Binder design against large ribosomal subunit protein uL22

Target, uL22: METKAKLKYARISPRKVRRVTDVIKGKKAGDAMINLEFLPHRGSKIVAKILKSAMANAEQKKVADPESMKVSGVFVDQGPTMKRMKPRAMGRADTIRKRSSHITVILEE

Starting antibody Fv, with heavy (H:) and light (L:) chains each numbered sequentially: VH: QVQLQHSGGGLEQPGGSLRISCAASGFTFNFLEDSWVRQAPGKGLQWVSTIRYYSDSPHYADSVRGRFTVSRDTSKNMVYLQMNSLRVEDTALYYCVKVILDLEFWGQGTLVTVSS VL: DIQMTQSPATLSVSPGETVTLSCRASQSVRNYYAWYRHKAGQAPMILVSGLSGRVSGAPARFSGSGYGTEFTLTITSLQSEDFAVYYCLQFYEPPYTFGQGTKVEVK

Here is the predicted structure of the unmutated complex.
Amino acid sequence: METKAKLKYARISPRKVRRVTDVIKGKKAGDAMINLEFLPHRGSKIVAKILKSAMANAEQKKVADPESMKVSGVFVDQGPTMKRMKPRAMGRADTIRKRSSHITVILEE
Amino acid sequence: QVQLQHSGGGLEQPGGSLRISCAASGFTFNFLEDSWVRQAPGKGLQWVSTIRYYSDSPHYADSVRGRFTVSRDTSKNMVYLQMNSLRVEDTALYYCVKVILDLEFWGQGTLVTVSS
Amino acid sequence: DIQMTQSPATLSVSPGETVTLSCRASQSVRNYYAWYRHKAGQAPMILVSGLSGRVSGAPARFSGSGYGTEFTLTITSLQSEDFAVYYCLQFYEPPYTFGQGTKVEVK
Repeated sequence: METKAKLKYARISPRKVRRVTDVIKGKKAGDAMINLEFLPHRGSKIVAKILKSAMANAEQKKVADPESMKVSGVFVDQGPTMKRMKPRAMGRADTIRKRSSHITVILEE
Repeated sequence: QVQLQHSGGGLEQPGGSLRISCAASGFTFNFLEDSWVRQAPGKGLQWVSTIRYYSDSPHYADSVRGRFTVSRDTSKNMVYLQMNSLRVEDTALYYCVKVILDLEFWGQGTLVTVSS
Repeated sequence: DIQMTQSPATLSVSPGETVTLSCRASQSVRNYYAWYRHKAGQAPMILVSGLSGRVSGAPARFSGSGYGTEFTLTITSLQSEDFAVYYCLQFYEPPYTFGQGTKVEVK
């Protein structure tokens, strides 16, 4: 049994999310949830919500213990880059790039 | 170090309502599962309901479905059982059970008595 | 609903003996089962989970085995605190169900 959840357009860079993926890939879903609560990264909150959704999807598919499922895949793809303008002192605007990510979490029995 | 504190309970008439609750202290993480288990006088253990951190779809024993509602406040590590349309057969000691990974904690129970 | 049937209903034994308690499910619950000890006046204590085996904090004298429909709890060298009621539980599918209990008492 395989279940997954995906979040598109997460307002976080792929690099920041990937710090989290190394911690949870290959772990049981329950362990991953707890480890994410320890991590001091904004990406851990985002990944935790996606993991919760994958576990909820497993429960909907009648998996008896979603917590014992393995995090078999965590995929982070680059999403669109948004541009924001920041005024500069000499009347010029500077471009600030806000990167985004598409994040997929896959659980398997 | 982890302690589960029950609140609520007591005597009610058939058809009445009670809300019982359970809070965890001495623990800083969210429990992944909250359950209610009851034991009527002279009877064995009966599972009543379960709610999970990652799901909004609680589960109920057939005997209480439609009458009881389990809910929780994860910010306070609280679980609640709203018991409506109470019946004499709901008389029992109600245990709160909280689970995280392979750790399972039981409260001491709260007595609910339903009699005319 | 899945029924869990325990046997025997009552077991009379002496301290220090090794005993085996049985639990049968009305349909397969795979390894989604647990065993509990319940002493009068105390909350039940989990001993064994089919997912992890003997749980952390449970005495080493307890062991569980089984898969599918038949499960056993073995208690080696019974201690005074082991004279209690034992329950099996299936958590394979809701509604989750306990067996009716096995009382282990002093011979």

All structures were modelled, so every effect on binding is a prediction rather than a measurement.

Trial 1. The changes were R to I at position H:52, Y to K at H:54 and Y to E at L:32. H:R52 had formed a salt bridge with target E59, H:Y54 had rested against target K52, M55, P66 and E67, and L:Y32 against target A64 and D65. Together they were expected to weaken binding greatly. No reliable complex emerged, leaving the cause unresolved, and the starting design remained the parent sequence.

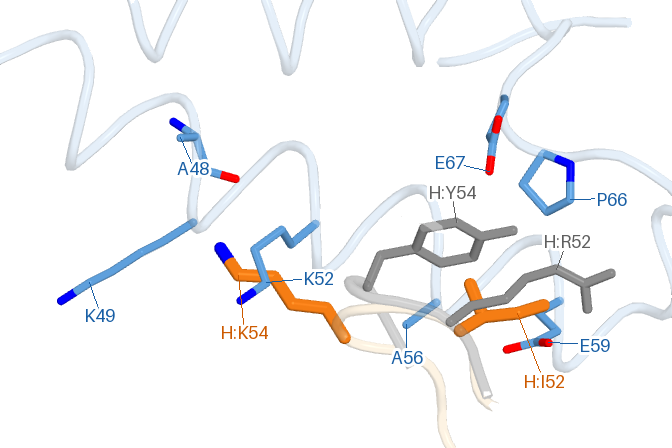
Y to K at H:54 and R to I at H:52, overlaid on the earlier pose near target K52, E59, P66 and E67, with old side chains gray, new ones orange and target residues blue. Only one of the repeated predictions is pictured each time, with dashes for its possible hydrogen bonds; some don't hold up in repeat predictions, and the text doesn't count them.

Trial 2. The change was I to Y at position H:100, where isoleucine had leaned on target I34. Swapping it in gave a far weaker predicted binder, which was dropped. Its placement on the target was uncertain, but a broad, rigid ring may have fitted poorly beside I34.

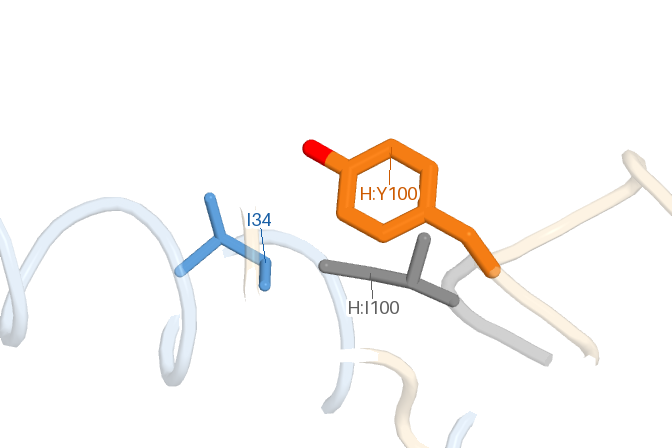
I to Y at H:100, with target I34.

Trial 3. The change was F to W at position H:29, whose ring had lain against target F38. Predicted affinity stayed about level with the parent sequence, which was retained. Tryptophan still met F38, suggesting that either ring served. Elsewhere, L:Y32 gained a hydrogen bond to target E109, while H:Y53 lost contact with target K52.

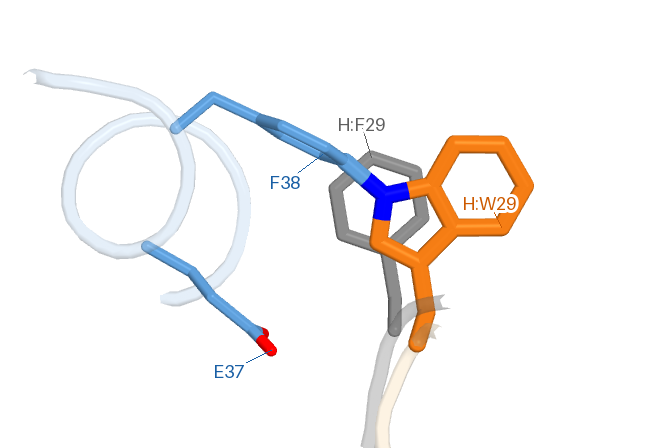
F to W at H:29, with target E37 and F38.

Trial 4. The changes were Y to S at position H:54, S to R at H:55 and L to F at H:101. H:Y54 had covered the target patch around M55, H:S55 had hydrogen-bonded to target E59, and H:L101 had touched target G30, D31 and I34. With these made, predicted binding was badly compromised, and they were discarded. The variant had no dependable pose. Losing the tyrosine's broad surface may have contributed, though no change was isolated.

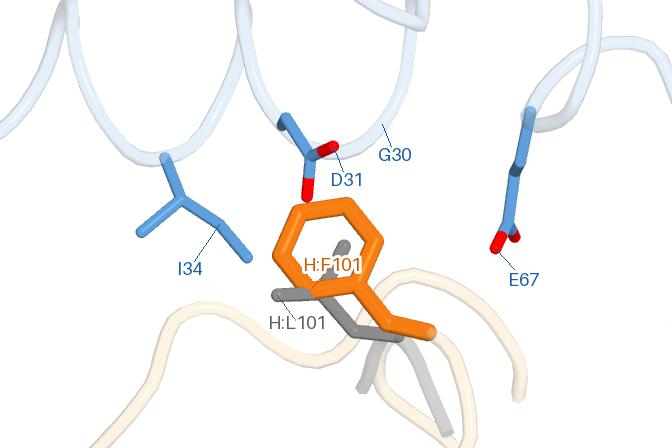
L to F at H:101, overlaid on the earlier pose near target G30, D31, I34 and E67.

Trial 5. The changes were F to Y at position H:29, Y to L at H:54 and Y to N at L:32. The old rings had contacted target F38, the M55 patch, and A64 and D65, respectively. The set read as a large loss for predicted binding and was not kept. Modelling settled on no clear arrangement; removing aromatic surface from both chains was a plausible cause.

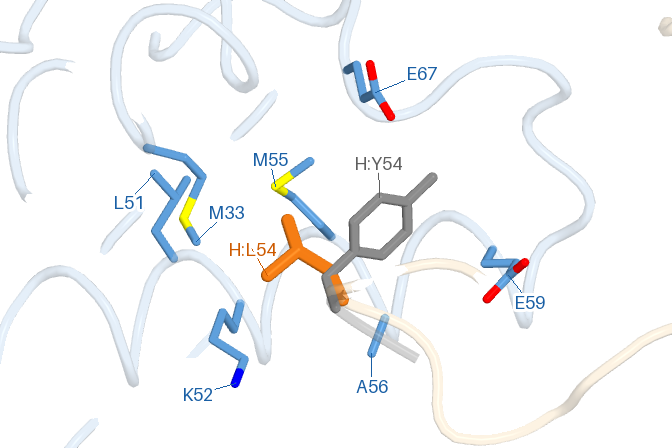
Y to L at H:54, overlaid on the earlier pose near target K52, M55, E59 and E67.

Trial 6. The change was I to Q at position H:100, replacing the isoleucine against target I34. The modelled variant engaged the target about as strongly as the parent sequence, which stayed. Glutamine kept the I34 contact and hydrogen-bonded to the target G30 backbone. H:T28, H:L32 and L:Y32 gained contacts, but H:N30 lost its hydrogen bond to target E37. A flexible polar side chain evidently fitted, with gains and losses perhaps cancelling.

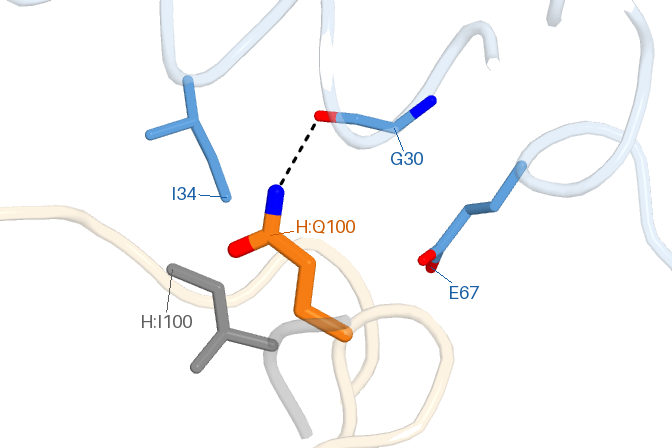
I to Q at H:100, with target G30, I34 and E67.

Trial 7. The change was S to R at position H:57, where serine had only grazed target E59 and Q60. It was expected to leave binding essentially as it was, and was not adopted. Arginine found no lasting partner, suggesting that a positive charge near a target acid achieved little without actually pairing with it.

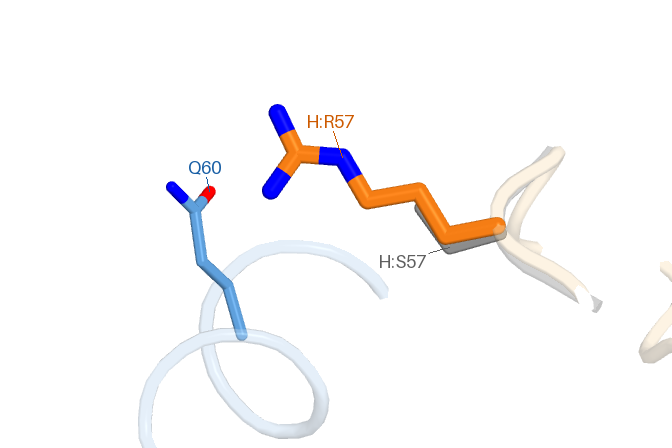
S to R at H:57, with target Q60.

Trial 8. The change was L to K at position L:51, where leucine had sat against target D65. With lysine swapped in, the binder ended up stronger by prediction and became the parent sequence. L:K51 preserved the contact and added a salt bridge to D65, while L:Y92 came against target A64. Lysine probably suited the site because its carbon chain could replace the leucine while its charged tip complemented the aspartate.

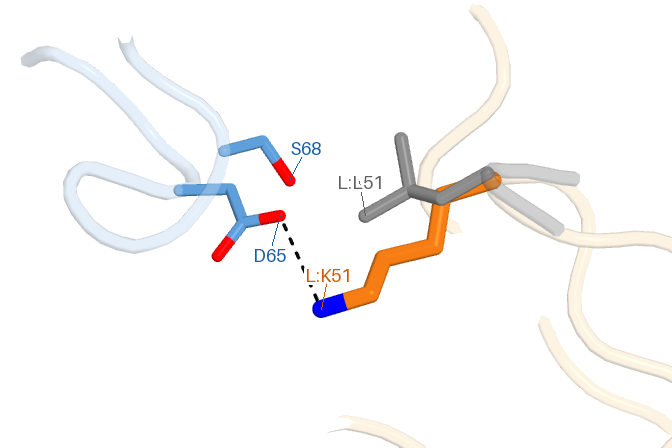
L to K at L:51, with target D65 and S68.

Trial 9. The changes were N to P at position H:30, Y to F at H:53 and Y to K at H:54. H:N30 had hydrogen-bonded to target E37 through both backbone and side chain, H:Y53 had touched target M33 and K52, and H:Y54 the M55 patch. Predicted affinity sank far below the parent sequence, which stood. No trustworthy pose resulted. Proline cannot donate hydrogen bonds, but the loss of H:Y54 was an equally reasonable suspect.

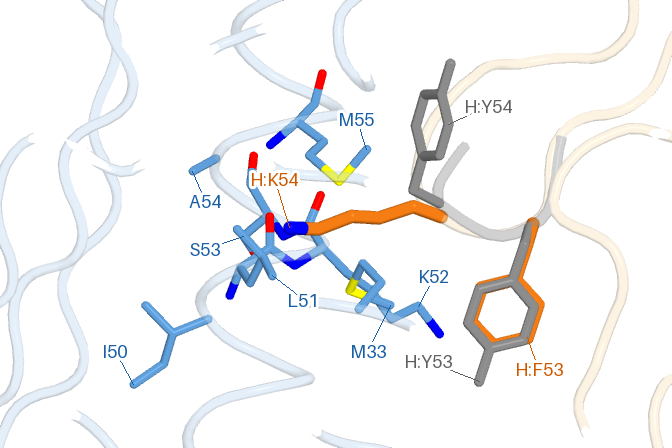
Y to K at H:54 and Y to F at H:53, overlaid on the earlier pose near target M33, K52 and M55.

Trial 10. The changes were N to I at position H:30, Y to D at H:53 and L to Y at H:101. The old residues had engaged target E37, M33 and K52, and G30, D31 and I34, respectively. Making them severely compromised predicted binding, so none was kept. The variant could not be placed reliably. Putting a nonpolar group by E37 and a charge by M33 may have mismatched both surfaces.

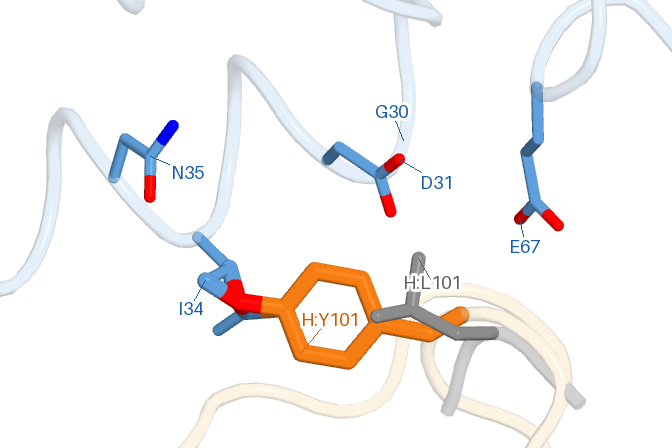
L to Y at H:101, overlaid near target G30, D31, I34 and E67.

Trial 11. The change was I to F at position H:100, again at the contact with target I34. It amounted to a predicted loss for binding and was set aside. Phenylalanine still reached I34, but H:L101 lost target D31 and L:Y92 lost target A64. Taken with the tyrosine result, this suggested that a ring here disturbed the surrounding fit.

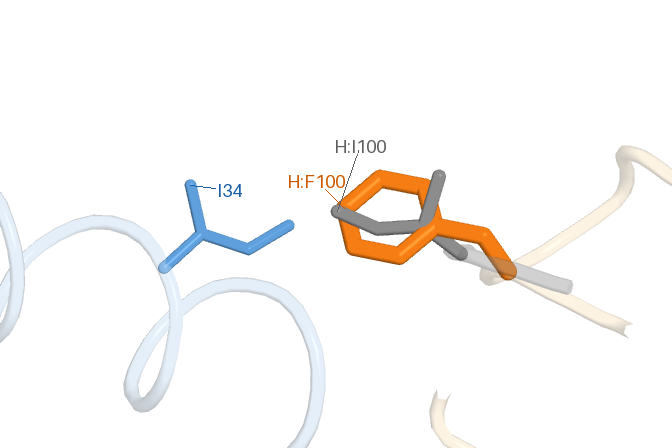
I to F at H:100, with target I34.

Trial 12. The changes were L to Y at position H:32, S to P at H:55 and Y to K at L:32. H:L32 had touched target E67, H:S55 had hydrogen-bonded to target E59, and L:Y32 had lain over target A64 and D65. The variant was predicted to engage the target far less strongly than the parent sequence and was rejected. With no credible complex to inspect, the lost serine hydroxyl and light-chain ring were only candidate explanations.

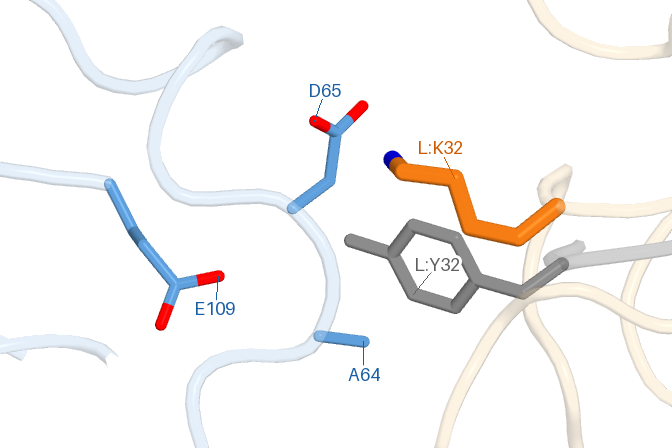
Y to K at L:32, with target A64, D65 and E109.

Trial 13. The change was E to I at position H:33, where the glutamate had sat close to target E67, another negative charge. It was expected to improve binding, and the variant became the parent sequence. Isoleucine settled against E67, and H:Y54 gained a hydrogen bond to that residue. Relief of charge repulsion was the likely reason.

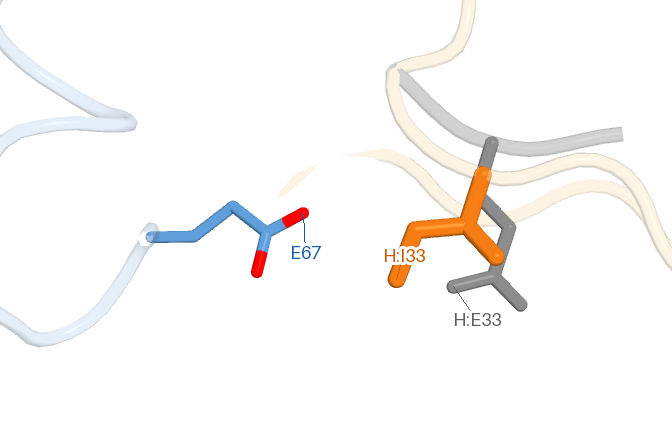
E to I at H:33, with target E67.

Trial 14. The changes were S to H at position H:57, H to K at H:59 and I to R at H:100. H:S57 had brushed target E59, H:H59 had hydrogen-bonded to it, and H:I100 had met target I34. Swapping them in produced a stronger predicted binder, carried forward as the parent sequence. H:R100 kept the I34 contact and formed salt bridges with target E37 and E67, whereas H:H57 and H:K59 made only glancing contacts. H:F31 gained target M33 and E37, and H:N30 a backbone hydrogen bond to E37, while H:L32, H:I33 and H:Y54 lost interactions with E67. Arginine's reach toward the acids offered a plausible explanation, but it was never tested alone.

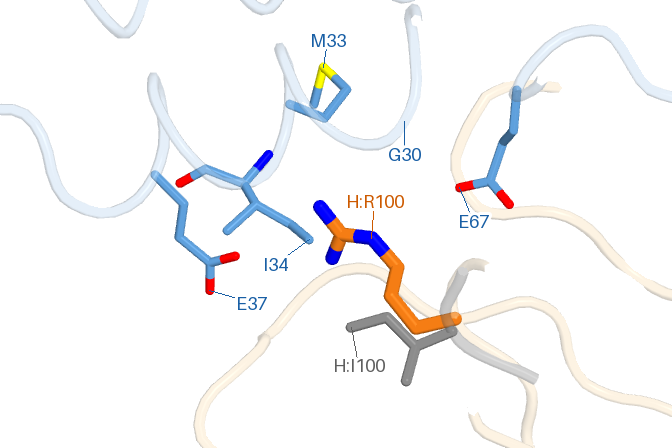
I to R at H:100, with target I34, E37 and E67.

Trial 15. The change was F to P at position H:29, whose ring now rested on target I34 and F38. Predicted affinity fell far below the parent sequence, which was kept. Proline made no stable contact, and H:F31 lost target M33, E37 and K52. New interactions of H:I33, H:R52 and H:Y54 with target E67 did not compensate. Proline probably both removed a hydrophobic anchor and distorted the loop.

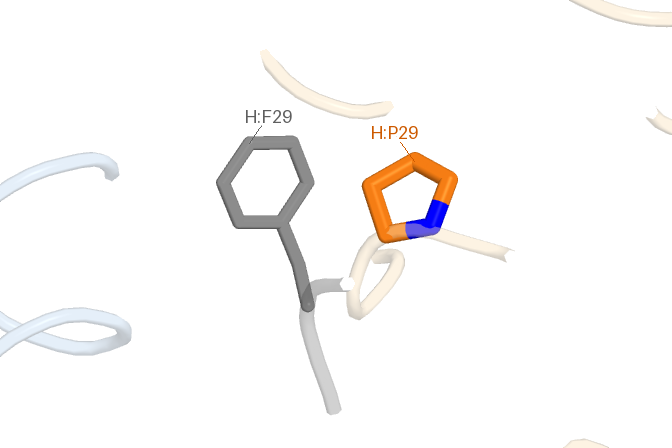
F to P at H:29, with the old binder overlaid on the new pose and no target residue near enough to draw.

Trial 16. The changes were Y to W at position H:54, F to R at L:91 and Y to M at L:92. H:Y54 had contacted target K52, M55, E59 and P66, while both light-chain residues had skimmed target A64. With these made, predicted binding was compromised, and they were not retained. Tryptophan kept the tyrosine's contacts and added target A56 and a hydrogen bond to E67, and the light-chain positions stayed marginal. However, H:F31 lost target M33, E37 and K52, which may have outweighed those gains. The responsible change was not isolated.

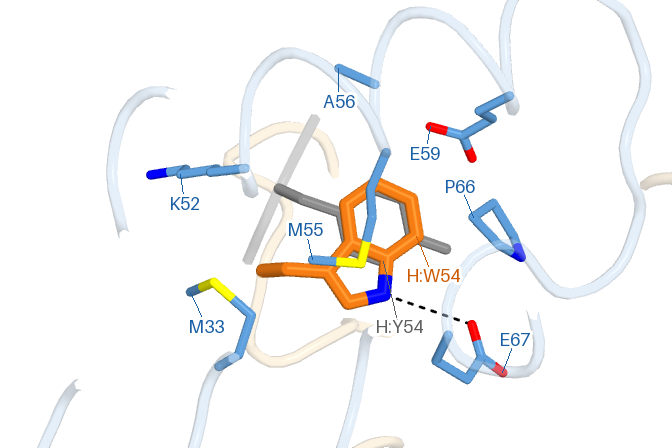
Y to W at H:54, with target K52, M55, A56, E59, P66 and E67.

The best design came from trial 14 and carried L:K51, H:I33, H:H57, H:K59 and H:R100. Its predicted binding was far better than the starting design's, with a confidently modelled interface.

Final sequence: VH: QVQLQHSGGGLEQPGGSLRISCAASGFTFNFLIDSWVRQAPGKGLQWVSTIRYYSDHPKYADSVRGRFTVSRDTSKNMVYLQMNSLRVEDTALYYCVKVRLDLEFWGQGTLVTVSS VL: DIQMTQSPATLSVSPGETVTLSCRASQSVRNYYAWYRHKAGQAPMILVSGKSGRVSGAPARFSGSGYGTEFTLTITSLQSEDFAVYYCLQFYEPPYTFGQGTKVEVK

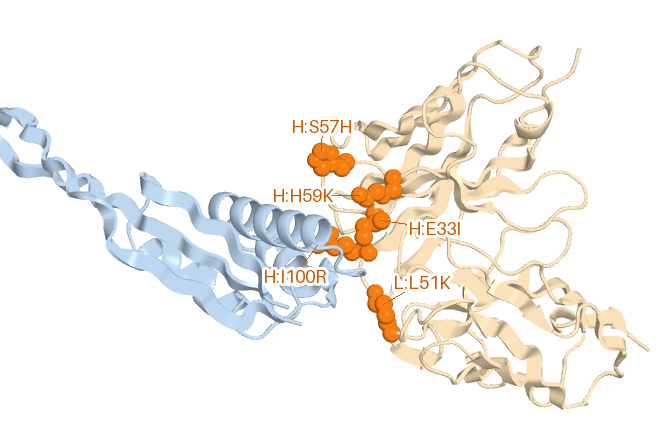
The final complex, with the target pale blue, the binder pale orange and side chains that differ from the start as orange spheres.

The predictions favored aromatic cover on the target's helices: H:F29 against I34 and F38, with tryptophan tolerated, and H:F31, H:Y53 and H:Y54 across the surface around M33, K52 and M55. H:L101 supplied aliphatic contact at target G30, D31 and I34, and L:Y32 covered target A64 and D65.

Around these contacts, they favored positive charges and hydrogen-bond donors that reached the target's acids: L:K51 at D65, H:R100 at E37 and E67, H:R52 and H:S55 at E59, H:N30 at E37, and L:R30 at E109. An uncharged residue was preferred to glutamate at H:33, and H:100 accepted isoleucine, glutamine or arginine. The predictions argued against rings at H:100 and proline at H:29, and showed no benefit from arginine at H:57. Every variant replacing H:Y54 or L:Y32 also fared worse, though always alongside other changes, so keeping both was the cautious choice.